# Shaping a minibinder for an Arenimonas UPF0102 protein

The target is GCM10010960_09650, a UPF0102 protein from Arenimonas. Its site is mostly helical, with some loop residues, and sets positively charged side chains beside a hydrophobic patch.

Target sequence: MAEDAALAFLTARGLTLLERNARFSVGELDLILLHGDTLVFAEVRQRKSEAFGGAAQSIDARKRRKCALAAQCWLKRNPRFADASCRFDAVLLTGTEDDWRIEWIQGAFVFEDVF

Starting binder, 94 residues: SKEKEKKNLEKLMRRKLKELTKKELKELLKEAEKVDKALKKKDFAEAMKIIDKVGDELSDKVIYLLYLIVFMELFFGASTIGIVREAAKRNGLN

Modelled complex:
Amino acid sequence: MAEDAALAFLTARGLTLLERNARFSVGELDLILLHGDTLVFAEVRQRKSEAFGGAAQSIDARKRRKCALAAQCWLKRNPRFADASCRFDAVLLTGTEDDWRIEWIQGAFVFEDVF
Amino acid sequence: SKEKEKKNLEKLMRRKLKELTKKELKELLKEAEKVDKALKKKDFAEAMKIIDKVGDELSDKVIYLLYLIVFMELFFGASTIGIVREAAKRNGLN
């Protein structure tokens, strides 16, 4: 539901879906897309509010590390993208399936931010 | 290049190890040995489970380095346990 809405939002804005829900032993990737020549790994998150905090940031750091590991696994399985520019986006959804408010954060982090 | 990136990350790892307290380095070595054992078997799932079990108990600096050890093996096929062992020996840990 939320993931379907996020995908529709991104494709309406010109991104092309390559794969969704890619799972690896080290982590998972929600949406894998192309935005022009850039490979985009988009994480879909449903939230109740726009709260940010230290504890939430710590959990996000571990998730970011797992996402980066999973992205590396995906790139090994898709060698035609080995030299592609990559970025990690976040798509934040607030509300219900009838009325999603969507915030798209392009470049929420890059590989260099993780390690 | 890939080789230059690998060397830059190894240098970063050495720098981060110098920032650890002796207690943190001892904790890192203990867990890193377990992670390395799993990585030698190519068991990345087990390596991730080891890190997850201690993720709330150890400092973020230690957890970061455990993930970097996994990353170096995954991306470069590079074992980095020797870098951790050397830092431990220089700080009087065996």
């Amino acid at each position: 539901m939320a993931e379907d809405a996020a995908l529709a939002f991104l494709t309406a804005r010109g991104l092309t879906l390559l794969e969704r829900n890619a799972r690896f032993s080290v982590g998972e990737l929600d949406l894998i897309l192309l935005h022009g020549d850039t490979l985009v790994f988009a994480e879909v998150r449903q939230r109740k509010s726009e709260a940010f905090g230290g504890a939430a940031q710590s959990i996000d750091a571990r998730k970011r590390r797992k996402c980066a590991l999973a992205a590396q696994c995906w790139l090994k399985r898709n060698p035609r993208f080995a030299d592609a520019s990559c970025r990690f986006d976040a798509v934040l959804l607030t509300g219900t399936e009838d009325d999603w408010r969507i915030e798209w954060i392009q470049g929420a982090f890059v590989f260099e931010d993780v390690f | 290049s890939k080789e230059k990136e690998k060397k830059n990350l190894e240098k970063l790892m050495r720098r981060k190890l110098k920032e650890l307290t002796k207690k943190e380095l001892k904790e890192l070595l203990k867990e890193a040995e377990k992670v390395d054992k799993a990585l030698k078997k190519k068991d990345f799932a087990e390596a991730m489970k080891i890190i997850d079990k201690v993720g709330d108990e150890l400092s973020d600096k230690v957890i970061y380095l455990l993930y970097l050890i996994v990353f170096m093996e995954l991306f470069f096929g590079a074992s980095t346990i020797g870098i951790v062992r050397e830092a431990a020996k220089r700080n009087g840990l065996n």

The binder's third and fourth helices face the target's basic Arg62, Arg65 and Lys66 and its nonpolar Val26, Leu69 and Phe115. Structures and outcomes alike are computed, not measured: each shift in binding reflects how a structure predictor rates that variant's interface. Each candidate is made from, and compared with, the best design so far, called the parent.

## 1. Asp56→Pro + Leu74→His

What happens with proline in helix 3 and histidine in helix 4? Computed binding drops sharply. In the parent, Asp56 forms a salt bridge with target Arg62, and Leu74 rests against target Leu69 and Cys73. The candidate cannot be placed reliably; proline may distort its helix, histidine may be too polar, or both.

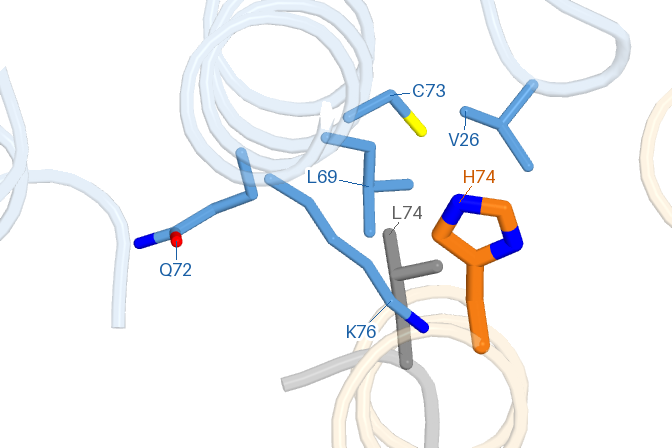
Leu74→His near target Leu69, Cys73 and Lys76, with the old side chain gray, the new one orange and target residues blue. Throughout, dashed lines are the polar contacts of just the one model drawn; the text follows the consensus of the predictions, so the two can differ.

## 2. Asp52→Gln + Asp56→Glu

Can longer side chains replace these helix 3 aspartates? The modelled interaction gets weaker. The originals pair with target Lys66 and Arg62, respectively, while the candidate's position is too uncertain to read contacts from. Glutamate keeps its charge and glutamine has none, which casts suspicion on position 52.

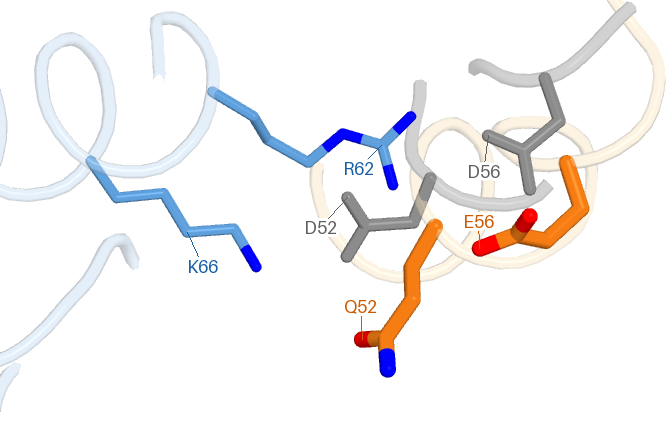
Asp52→Gln + Asp56→Glu beside target Arg62 and Lys66.

## 3. Gly55→Lys

How does lysine fare in place of a helix 3 glycine? It ranks far worse. Gly55 only grazes target Arg62, and with lysine no dependable bound arrangement emerges. Repulsion between positive charges is a plausible cause.

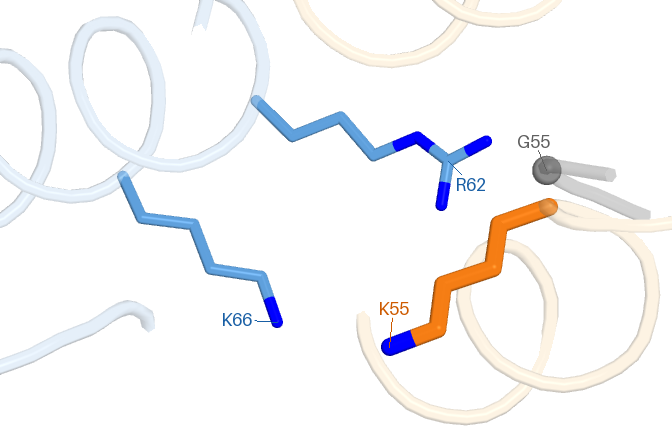
Gly55→Lys near target Arg62 and Lys66.

## 4. Phe71→Val

What if an aromatic ring in helix 4 becomes a small branched group? The binder is predicted to bind much more weakly. Phe71 lies against target Leu69 and Phe115. The new complex is uncertain, but valine is probably too short to span them.

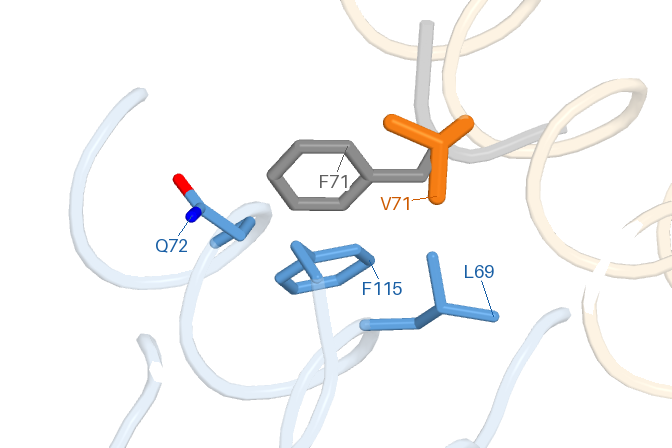
Phe71→Val with target Leu69, Gln72 and Phe115.

## 5. Ala45→Tyr + Ile63→Tyr

What do added tyrosines in helices 3 and 4 do? Computed binding stays about level, and the parent is kept. Tyr45 presses on target Ser25, which alanine only brushed, and position 63 trades a faint contact with target Arg65 for packing against Arg62. Extra contact need not mean a better interface.

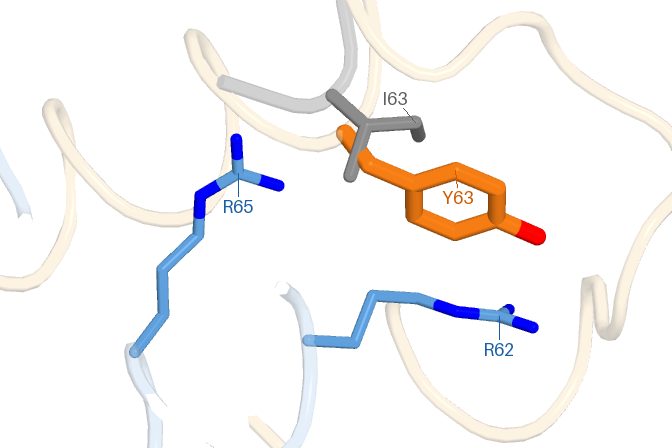
Ile63→Tyr near target Arg62 and Arg65.

## 6. Tyr64→Ala

What follows from trimming a helix 4 tyrosine to alanine? Computed binding rises greatly, and this candidate becomes the parent. Tyr64 lay against target Arg65 and Phe115; alanine keeps only Phe115. Elsewhere, binder Lys16 gains a hydrogen bond to the Phe115 backbone, and binder Tyr67 leaves target Arg62. The bulky ring may have kept the binder from settling comfortably.

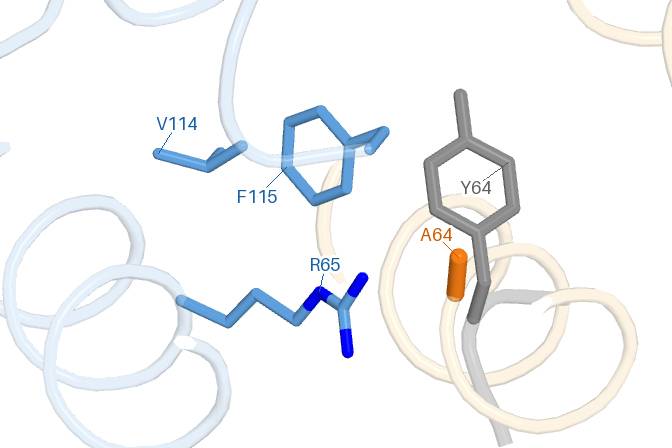
Tyr64→Ala beside target Arg65, Val114 and Phe115.

## 7. Asn8→Arg

Does an extra positive charge in helix 1 matter? The ranking hardly moves, so the parent stays. Asn8 has no lasting contact with the target, and arginine merely skims its Glu112. The opposite charges form no salt bridge.

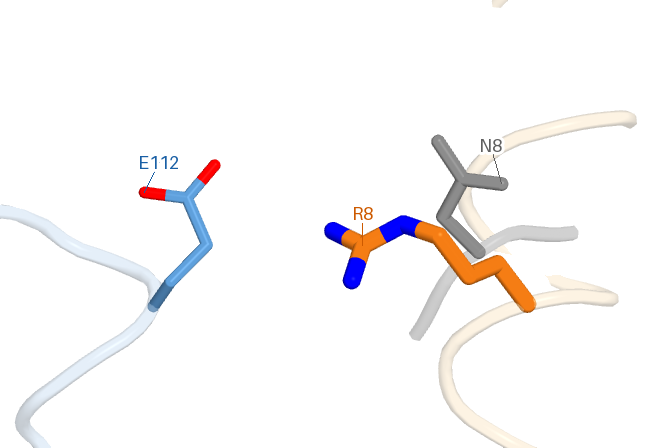
Asn8→Arg near target Glu112.

## 8. Phe44→Asn + Leu68→Phe

Suppose helix 3 loses a ring while helix 4 gains one? The pair is predicted to weaken binding. Phe44 covers target Val26, whereas asparagine scarcely reaches Ser25 and Val26. Position 68 meets target Phe115 either way, so lost hydrophobic cover at Val26 is the likelier cause.

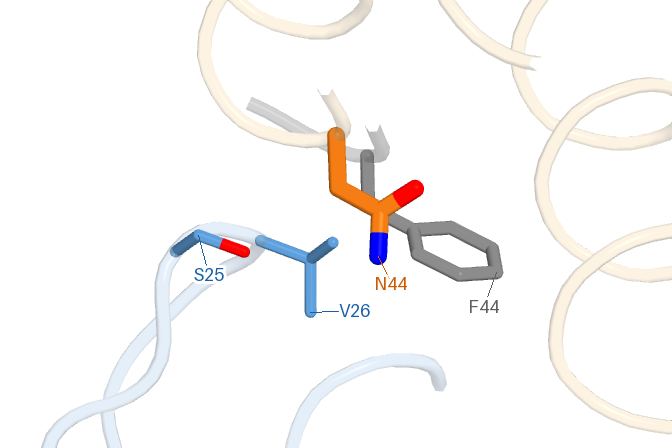
Phe44→Asn with target Ser25 and Val26.

## 9. Asp52→Asn

What happens when an acid becomes an amide of similar size? Computed binding goes down. The salt bridge from helix 3 to target Lys66 becomes a hydrogen bond. Since the shape is nearly unchanged, the negative charge itself appears to matter.

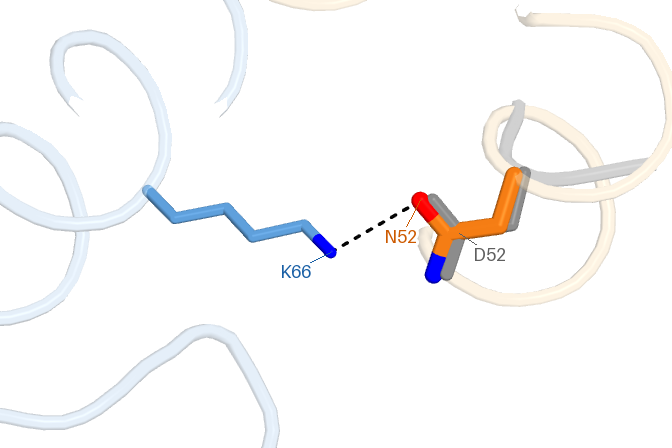
Asp52→Asn beside target Lys66.

## 10. Gly55→Glu + Asp60→Glu

How do glutamates fare opposite the target's arginines? The modelled interaction is about as strong as before, and neither change is kept. Glu55 replaces glycine's backbone hydrogen bond to target Arg62 with packing and a salt bridge, while Glu60 preserves the bridge to target Arg65. These contacts do not explain the lack of gain.

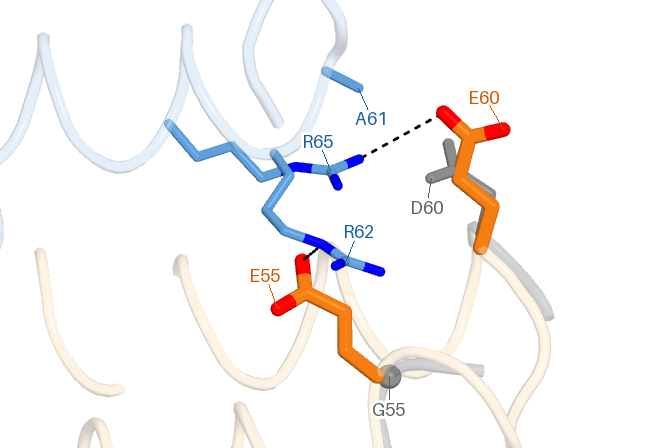
Gly55→Glu + Asp60→Glu near target Ala61, Arg62 and Arg65.

## 11. Phe75→Ala

What does removing this helix 4 ring do? It is predicted to strengthen binding, and Ala75 joins Ala64 in the parent. Alanine still contacts target Gln72, as phenylalanine did, and binder Phe71 now reaches target Ala68. A smaller side chain may let the helix sit closer.

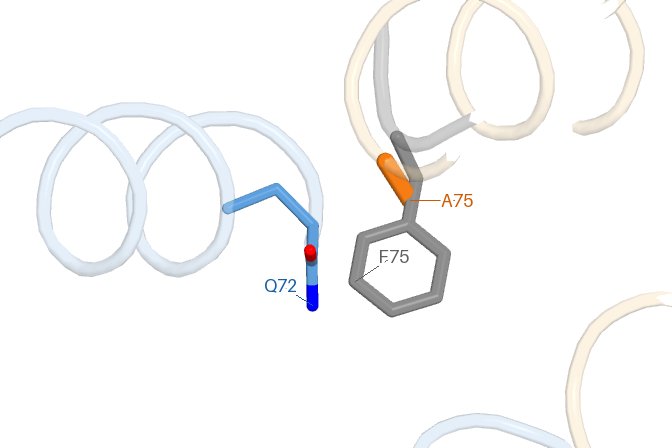
Phe75→Ala beside target Gln72.

## 12. Asp60→Phe

Can an aromatic ring stand in for this helix 4 acid? The candidate ranks worse. The salt bridge to target Arg65 gives way to a glancing contact. Binder Gly55 also loses its hydrogen bond to target Arg62, and binder Phe71 leaves target Ala68. Arg65 seems to prefer an acidic partner.

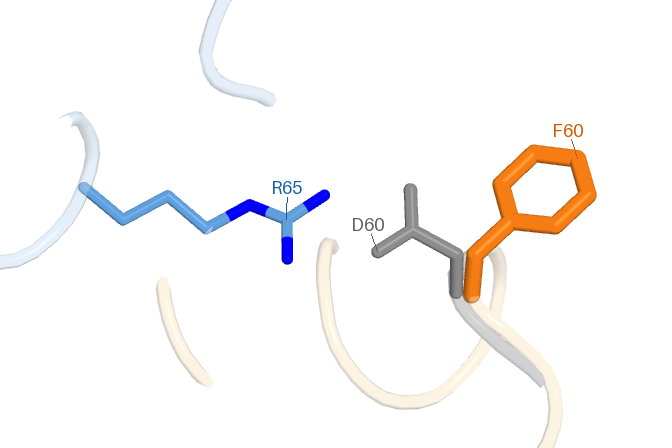
Asp60→Phe beside target Arg65.

## 13. Asp56→Trp

And what of a large ring replacing a helix 3 acid? Computed binding is essentially unchanged, and the parent stays. Tryptophan gives up the salt bridge to target Arg62 but lies against Ser58, Ile59 and Arg62, while binder Leu9 settles on target Glu112. Either packing compensates or that bridge contributes little.

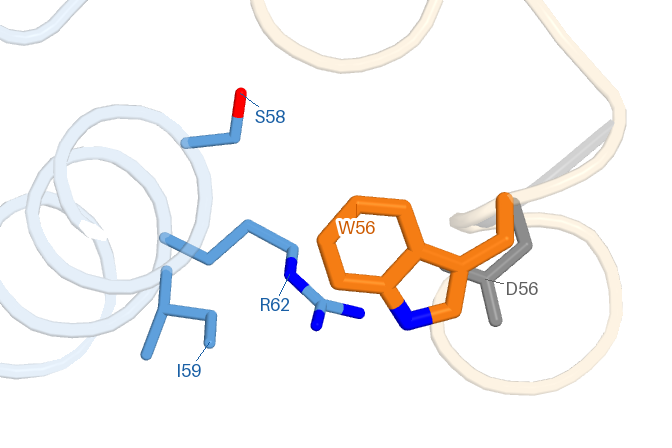
Asp56→Trp with target Ser58, Ile59 and Arg62.

## 14. Leu9→Phe + Gly55→Glu

What if Glu55 comes with a phenylalanine in helix 1? This design is predicted to bind more tightly, and both changes carry forward. Leu9 only brushed target Glu112, whereas Phe9 nestles against Phe111, Glu112 and Phe115. Glu55 again bridges to target Arg62. Meanwhile, binder Lys16 lets go of target Phe115, and binder Phe71 of target Ala68. Candidate 10 hints that the new ring matters more, but neither change is tested alone.

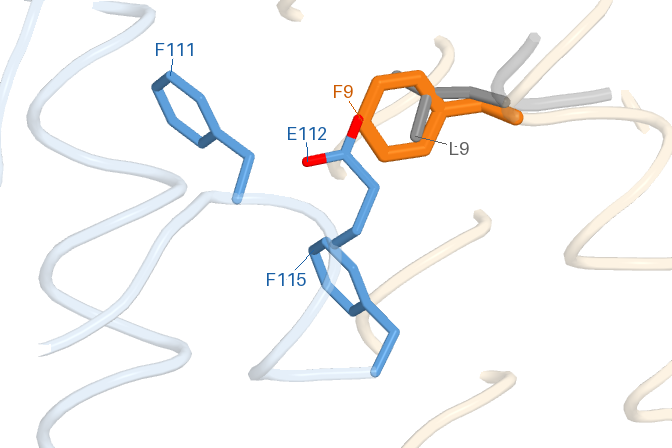
Leu9→Phe near target Phe111, Glu112 and Phe115.

## 15. Met48→Gln + Leu74→Lys

How do polar side chains do at these hydrophobic positions in helices 3 and 4? The modelled interaction gets much weaker. Met48 fits against target Val26, Leu69 and Lys66, which glutamine hardly reaches. Lys74 keeps leucine's contacts but brings a positive charge to target Val26, Leu69 and Cys73, near Lys76. Either change could be costly.

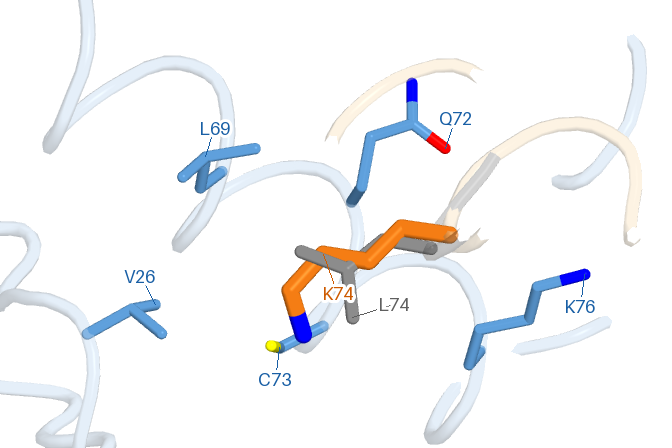
Leu74→Lys with target Val26, Leu69, Cys73 and Lys76.

## 16. Leu68→Phe

What does this helix 4 change do by itself? It ranks about the same and is not adopted. Both side chains contact target Phe115, though binder Phe9 now loses that contact. The result points further toward Phe44→Asn as the liability in candidate 8, although the parent differs.

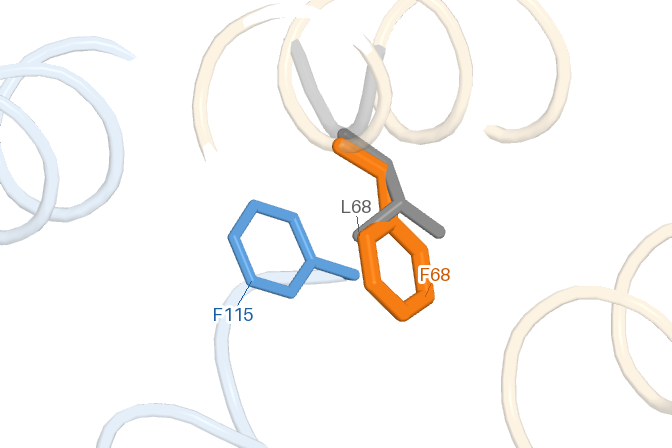
Leu68→Phe beside target Phe115.

## 17. Phe9→Leu + Met48→Asp

What comes of restoring Leu9 while making position 48 acidic? Computed binding falls. Leucine gives up the ring's packing against target Phe111, Glu112 and Phe115. Asp48 keeps target Val26 and bridges to Lys66 but loses Leu69; binder Tyr67 and Leu74 also lose some packing. The new salt bridge apparently cannot repay the combined losses.

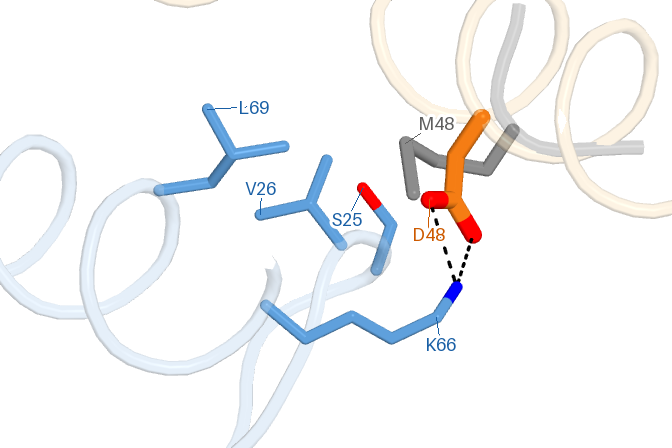
Met48→Asp near target Val26, Lys66 and Leu69.

## 18. Phe71→Asn + Leu74→Phe

Can the ring move one turn along helix 4? The candidate ranks far worse. Asn71 hydrogen-bonds to target Gln72 and still meets Leu69 and Phe115, but no longer Phe111. Phe74 gains target Gln72 and loses Leu69. Poorer hydrophobic fit is a likely reason, though the two effects cannot be separated.

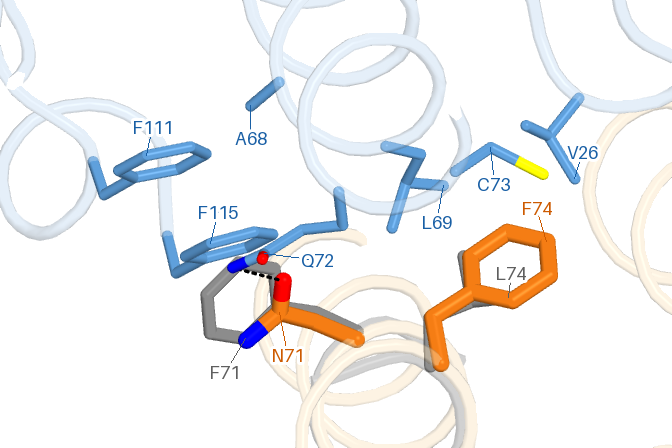
Phe71→Asn + Leu74→Phe with target Leu69, Gln72, Phe111 and Phe115.

## 19. Val70→Ile + Phe71→Tyr

What about slightly enlarging two neighbors in helix 4? Predicted binding holds steady, and the parent is retained. Ile70 contacts target Leu69 as valine did. Tyr71 keeps the ring's contacts, adding target Ala68 and a hydrogen bond to Gln72. Preserving the ring seems to count for more than adding a hydroxyl.

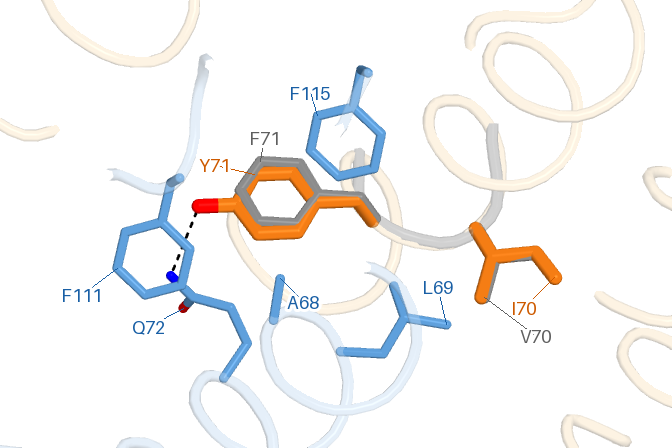
Val70→Ile + Phe71→Tyr near target Ala68, Leu69, Gln72, Phe111 and Phe115.

## What the predictions favor

Candidate 14 is best overall. It carries Leu9→Phe + Gly55→Glu + Tyr64→Ala + Phe75→Ala, ranks far better than the start and has a confidently predicted interface.

Its sequence: SKEKEKKNFEKLMRRKLKELTKKELKELLKEAEKVDKALKKKDFAEAMKIIDKVEDELSDKVIALLYLIVFMELAFGASTIGIVREAAKRNGLN

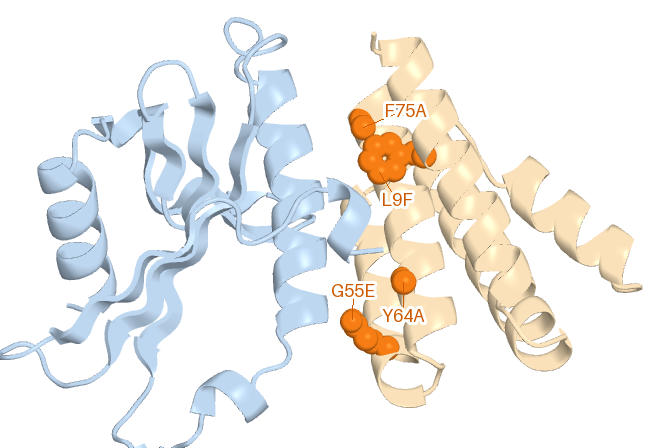
The final complex, with the target pale blue, the binder pale orange and side chains that differ from the start as orange spheres.

The predictions favor hydrophobic cover over the target's Val26, Leu69, Phe111 and Phe115. Binder Phe44, Met48, Tyr67, Leu74 and an aromatic ring at 71 supply much of it, probably helped by Phe9. Among these, only position 71 is tested alone, and Tyr67 is never varied. At binder positions 64 and 75, alanine is favored over the original rings.

Toward the target's basic residues, the predictions favor acids: binder Asp52 for Lys66, aspartate or glutamate at 60 for Arg65, and possibly Glu55 for Arg62. They argue against lysine at 55, removing the charge at 52 or 60, shrinking the ring at 71 and, less certainly, proline in helix 3 or polar side chains at 44, 48 and 74.